The target was the transcription termination/antitermination protein NusG from unclassified Adlercreutzia.

Target sequence: MPRWYVIQVGAGRDDIVLERVRRRAAELAEAGEVAPQALARVFSPRYETQAKVKGEYRLVRRRLTPGYLVAASSRPQDLERVCRTAGEFARLLRNEEGFTPLSDDEAAWMAAFTKEGRRAVPMSTAVKEGDEVVVTEGPLLGCAFPVKRIDRHRSTAWLEVTICGRAKEVPVGLRVVARRDGDRRSDS

Starting minibinder sequence: MPRISVEEMRRLFSAATDLYLRVEAAADDDDDDGEFGDLSDEAREAIRERFLAFGERSQEFLQAARAQ

All structures and binding outcomes described here were predicted computationally, and none was measured.

The first variant was S14A+D18E+G55A. In the binder's first helix, Ser14 grazed target Glu30 and Asp18 made no consistent contact; in the second, Gly55 grazed target Pro36. Under these substitutions, predicted affinity rose, and the variant became the parent, the design carried forward. Ala14 had no regular partner, Glu18 formed a salt bridge with target Arg23, and Ala55 brushed target Pro36 and Leu39. Glutamate's longer reach and the helix-favoring character of all three residues may have contributed.

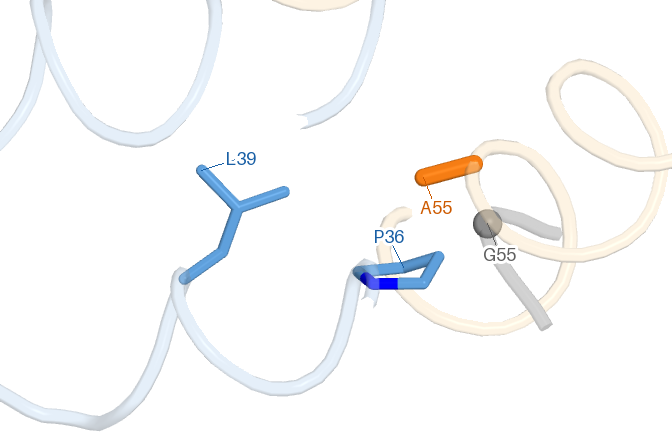
G55A beside target Pro36 and Leu39, with the old side chain gray, the new one orange and target residues blue. Each close-up shows one of several predicted models, with close polar atoms joined by dashes; the discussion ignores those that don't recur across predictions.

E24H replaced a first-helix glutamate that formed salt bridges with target Arg22 and Arg119. Taken alone, it was predicted to leave the binder far less tightly bound than the parent. No reliable binding arrangement emerged, probably because a mostly neutral histidine could not sustain those bridges.

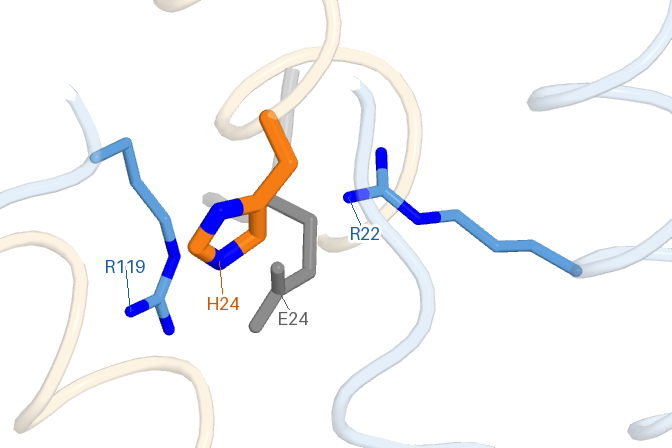
E24H with target Arg22 and Arg119.

R48N removed a second-helix arginine lying near the like-charged target Arg41. Carrying it, the design was expected to be a much weaker binder than the parent, and its position on the target was uncertain. The contacts did not explain this, since removing a repulsion would ordinarily help.

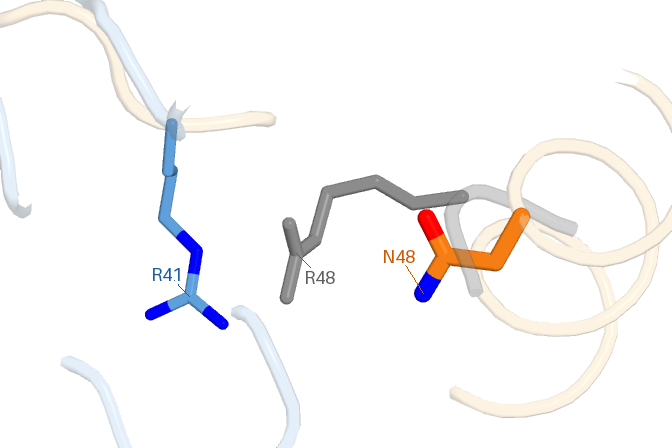
R48N overlaid on the parent's pose, with target Arg41.

L21Q altered a first-helix leucine resting against target Arg22 and Arg23. Under L21Q, computed affinity fell. The complex was poorly defined, but polar glutamine plausibly suited the hydrocarbon stems of these arginines less well than leucine.

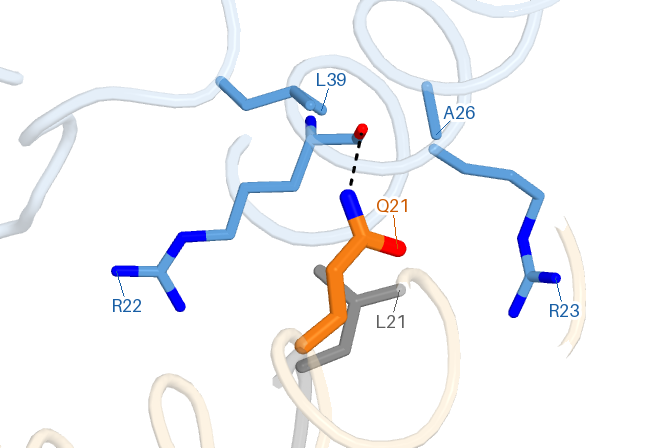
L21Q among target Arg22, Arg23, Ala26 and Leu39.

E18P replaced the first-helix glutamate paired with target Arg23. This variant was predicted to bind less tightly than the parent and could not be placed reliably. Proline lacks both the charge and the backbone amide hydrogen, so a lost bridge, a disturbed helix or both could have been responsible.

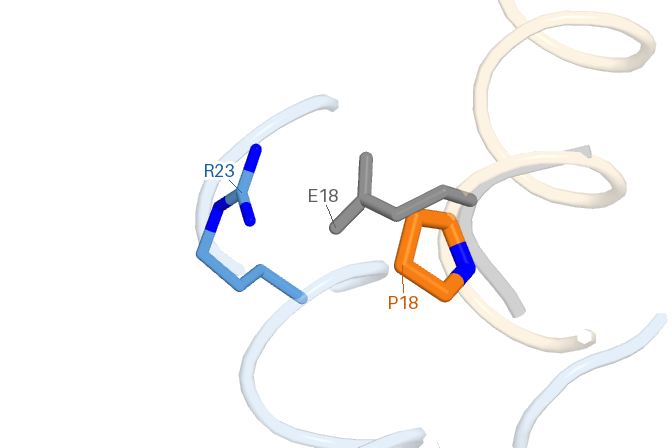
E18P with target Arg23.

E24D+E45S+L62N involved both helices. Binder Glu24 had bridged to target Arg22 and Arg119, and Glu45 to target Arg41, while Leu62 skimmed target Glu30. Carrying all three substitutions, the design was modelled as a weaker binder than the parent, without a dependable complex. Shortening one acid and removing another may have compromised the charge pairing, although no substitution was tested separately.

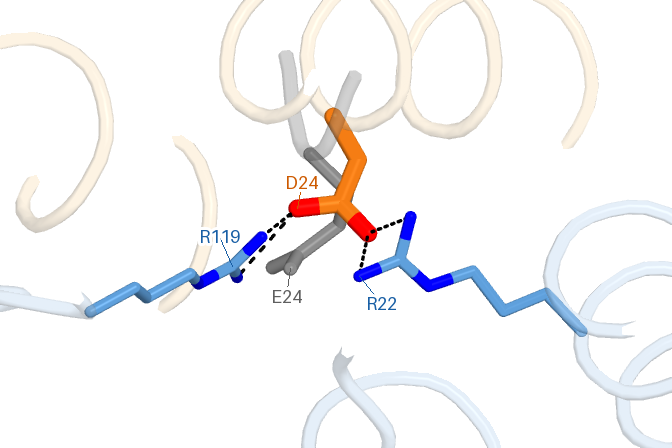
E24D with target Arg22 and Arg119.

D41E lengthened a second-helix aspartate lying against Gly117 and Arg118 in a target loop. Under D41E, predicted affinity held roughly steady, and the parent was retained. Binder Glu41 met target Glu116 and Gly117, suggesting that this loop accommodated either acid.

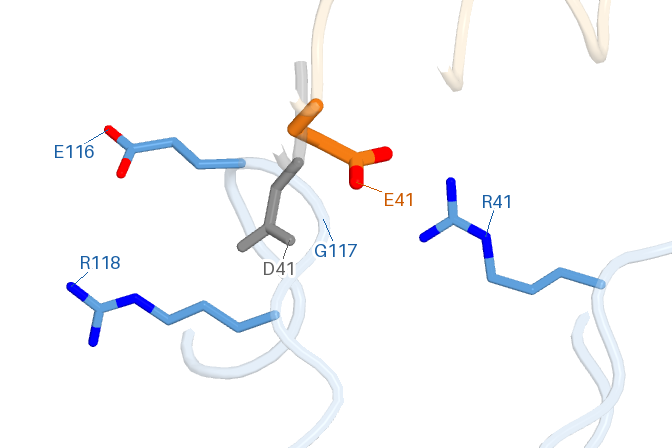
D41E near target Arg41, Glu116, Gly117 and Arg118.

A55H changed the second-helix alanine in light contact with target Pro36 and Leu39. On its own, it gave a variant expected to bind far less tightly than the parent. No clear binding mode was found; the ring was probably too bulky for a space that had accepted glycine and alanine.

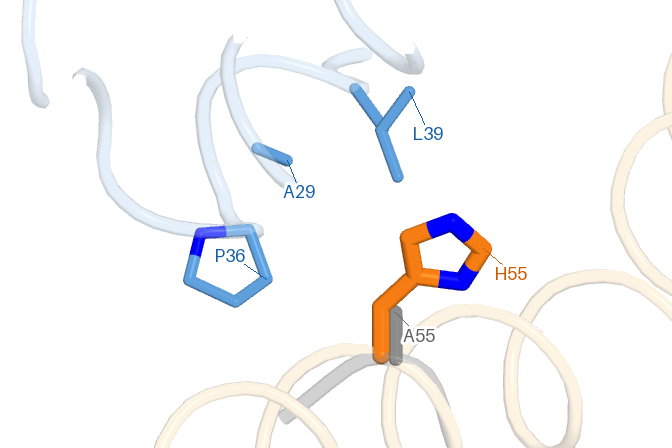
A55H overlaid on the parent's pose, with target Ala29, Pro36 and Leu39.

D30P+Q63K changed a binder loop aspartate that contacted target Arg61 and a second-helix glutamine that grazed target Gly32. Carrying both, the design was predicted to be a stronger binder and became the parent. Pro30 kept the contact with target Arg61, Lys63 had no persistent partner, and binder Glu56 gained a hydrogen bond to target Gln37. Proline may have stiffened the loop, but the contributions were not separated.

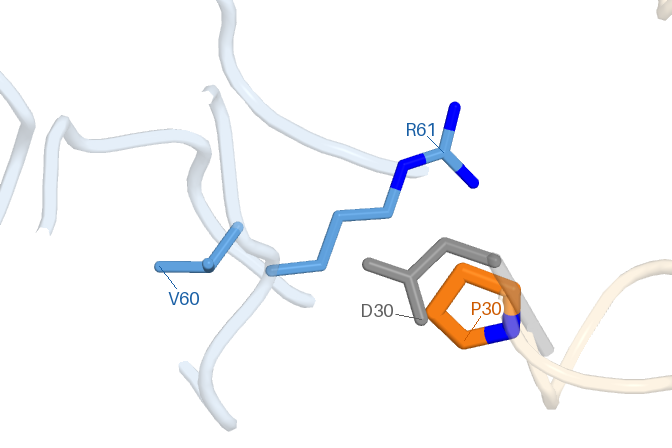
D30P beside target Val60 and Arg61.

In D28W+D41R, the first-helix Asp28 had formed salt bridges with target Arg22 and Arg119 and a backbone hydrogen bond to target Arg46, while binder Asp41 had touched target Gly117. Under this pair, modelled affinity went down. The binder shifted, with Trp28 against target Arg41, Phe43 and Arg119, and its own Arg41 hydrogen-bonded to the backbone of target Thr114. Binder Leu21 and Glu24 lost some packing. The new contacts apparently did not compensate for removing negative charge beside an arginine-rich surface.

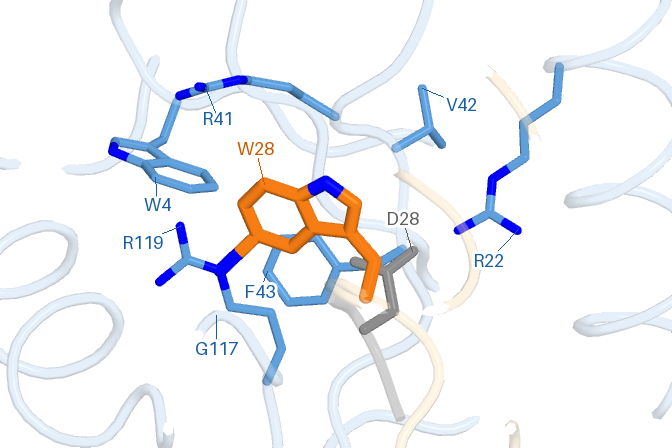
D28W with the parent overlaid on the new pose, near target Arg22, Arg41, Phe43 and Arg119.

E24Y put an aromatic ring in place of the glutamate bridging target Arg22 and Arg119. Taken alone, the variant was computed to bind far less tightly than the parent, with no trustworthy placement. As with histidine, loss of the carboxylate was the likely cause, perhaps compounded by bulk.

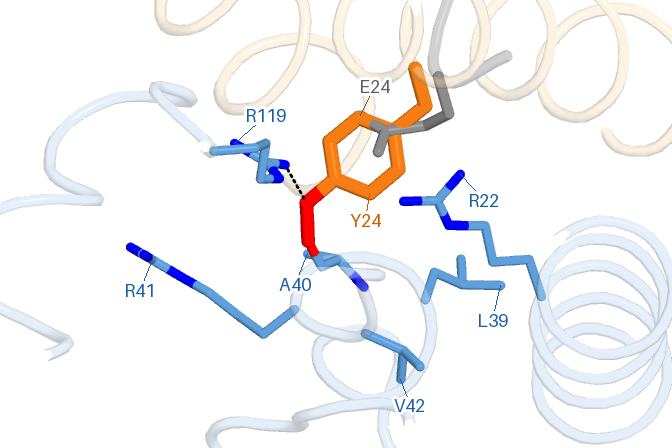
E24Y near target Arg22, Leu39, Ala40 and Arg119.

F13Y+Q59E altered first-helix Phe13, which lay against target Ala26 and Glu30, and second-helix Gln59, which hydrogen-bonded to the backbone of target Ala29 and Val34. Carrying these, the design was expected to be a much weaker binder than the parent, and its contacts could not be assigned. Glutamate cannot donate hydrogen bonds to backbone carbonyls, and a tyrosine hydroxyl is costly to bury; either could have mattered.

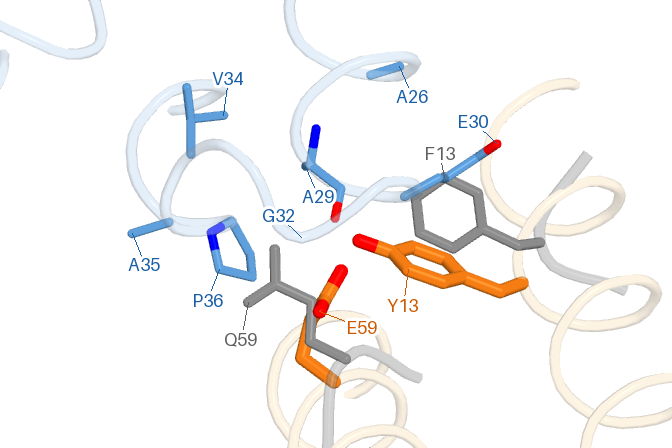
F13Y+Q59E near target Ala26, Ala29, Glu30, Val34 and Pro36.

R48N was next made in the current parent, where binder Arg48 lay against target Arg41 despite their shared charge. Under R48N, predicted affinity again dropped sharply, leaving no well-defined complex. Packing by the long side chain may have outweighed the repulsion, although that contact was not evident in the earlier parent.

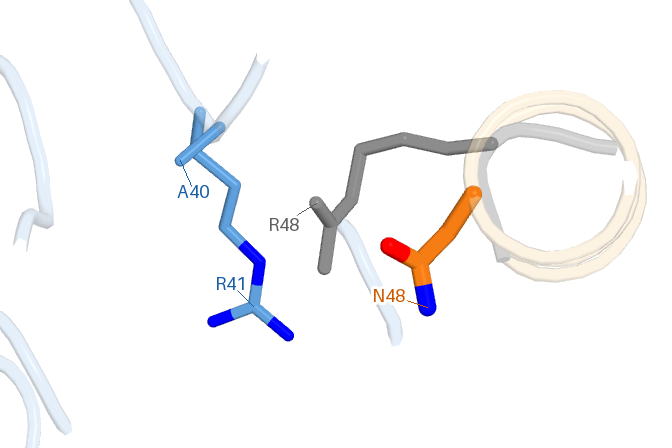
R48N overlaid on the parent's pose, with target Ala40 and Arg41.

T17L replaced a first-helix threonine in contact with target Ala26. With this substitution alone, the variant was predicted to bind more tightly and became the parent. Leu17 still met target Ala26, while binder Leu62 gained contact with target Glu30 and binder Arg10 lost its bridge to that residue. Leucine's greater hydrophobicity and helix preference probably suited this nonpolar spot on the target helix.

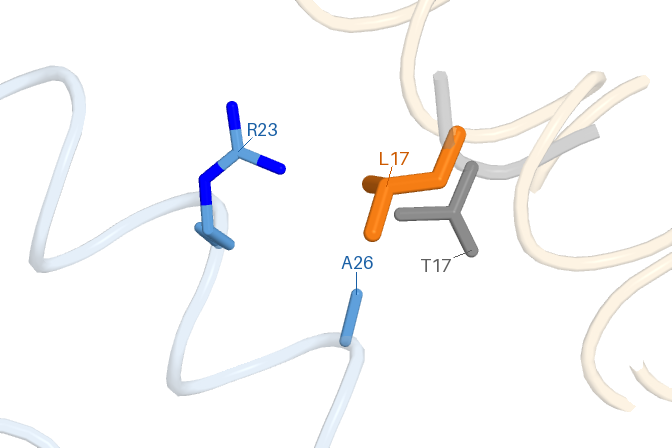
T17L beside target Arg23 and Ala26.

D28Y+E42S removed the aspartate paired with target Arg22 and Arg119 and a second-helix glutamate that brushed target Glu116. Carrying both, the design was modelled as a far weaker binder than the parent, and its orientation was unresolved. Together with the tryptophan variant, this suggested a need for negative charge at binder position 28, although neither variant isolated it.

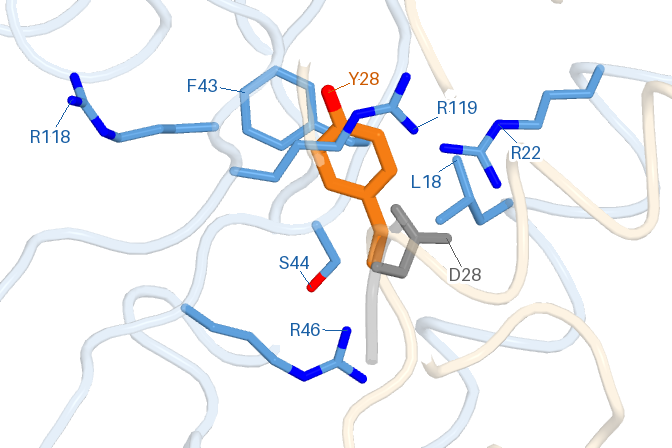
D28Y overlaid on the parent's pose, near target Arg22, Phe43, Arg46 and Arg119.

Y20I exchanged a first-helix tyrosine that only just reached target Leu39. Under Y20I, computed affinity went up, and the variant became the parent. Ile20 settled against target Leu39, binder Phe13 and Leu17 gained contact with target Ala29, and Phe13 also reached target Pro36, though some other packing was lost. The compact aliphatic side chain may have let the helix seat better.

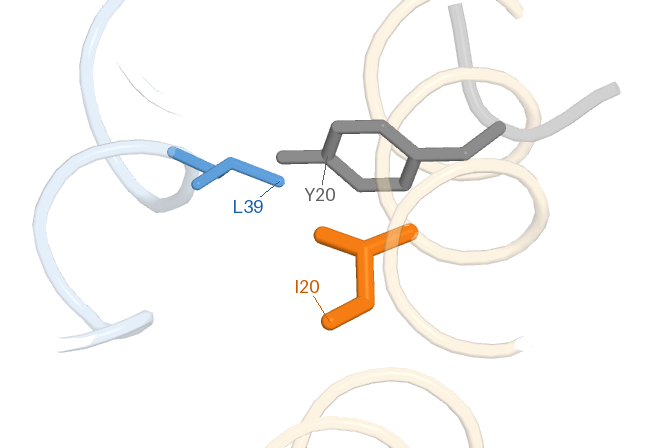
Y20I with target Leu39.

F13L+E24H+I47L changed binder Phe13, which contacted target Ala29, Glu30 and Pro36; binder Glu24, which bridged target Arg22 and Arg119; and second-helix Ile47, which had no regular target partner. This variant was predicted to bind far less tightly than the parent and gave no reliable complex. E24H had been similarly damaging alone and could have sufficed, leaving the other two effects unknown.

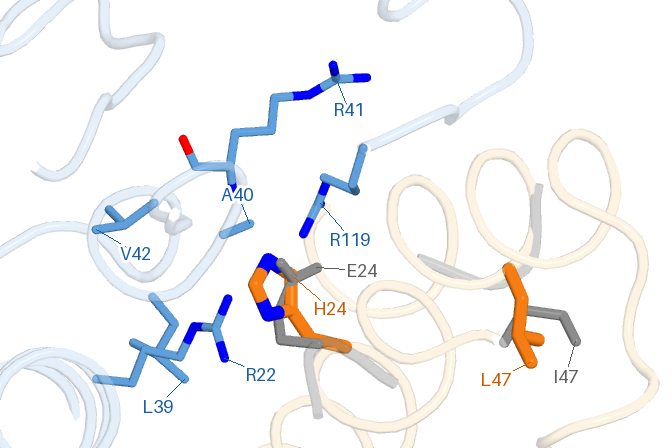
E24H+I47L overlaid on the parent's pose, near target Arg22, Ala40, Arg41 and Arg119.

The best design overall was the Y20I variant, carrying S14A+T17L+D18E+Y20I+D30P+G55A+Q63K relative to the start. It was predicted to bind far better than the starting design, through a confidently modelled interface.

Final sequence: MPRISVEEMRRLFAAALELILRVEAAADDPDDDGEFGDLSDEAREAIRERFLAFAERSQEFLKAARAQ

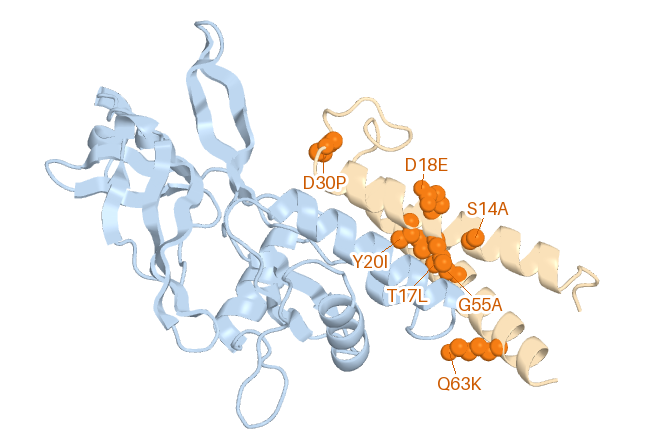
The final complex, with the target pale blue, the binder pale orange and side chains differing from the start as orange spheres.

Overall, the predictions favored a binder that presented acids to the target's arginines. Binder Glu24, facing target Arg22 and Arg119, had the clearest support. Evidence for binder Asp28 at the same arginines, Glu18 at target Arg23 and Glu45 at target Arg41 was less direct. Alongside these, they favored a hydrophobic first-helix face of Phe13, Leu17, Ile20 and Leu21, covering the target helix from Arg22 to Glu30 and reaching target Pro36 and Leu39. On the second helix, the favored design kept a small residue at 55 beside target Pro36, an arginine at 48 despite nearby positive charge, and a hydrogen-bonding glutamine at 59, the last tested only in combination. The predictions argued against rings in place of the acids at binder positions 24 and probably 28, a polar residue at 21, proline at 18, asparagine at 48 and bulk at 55.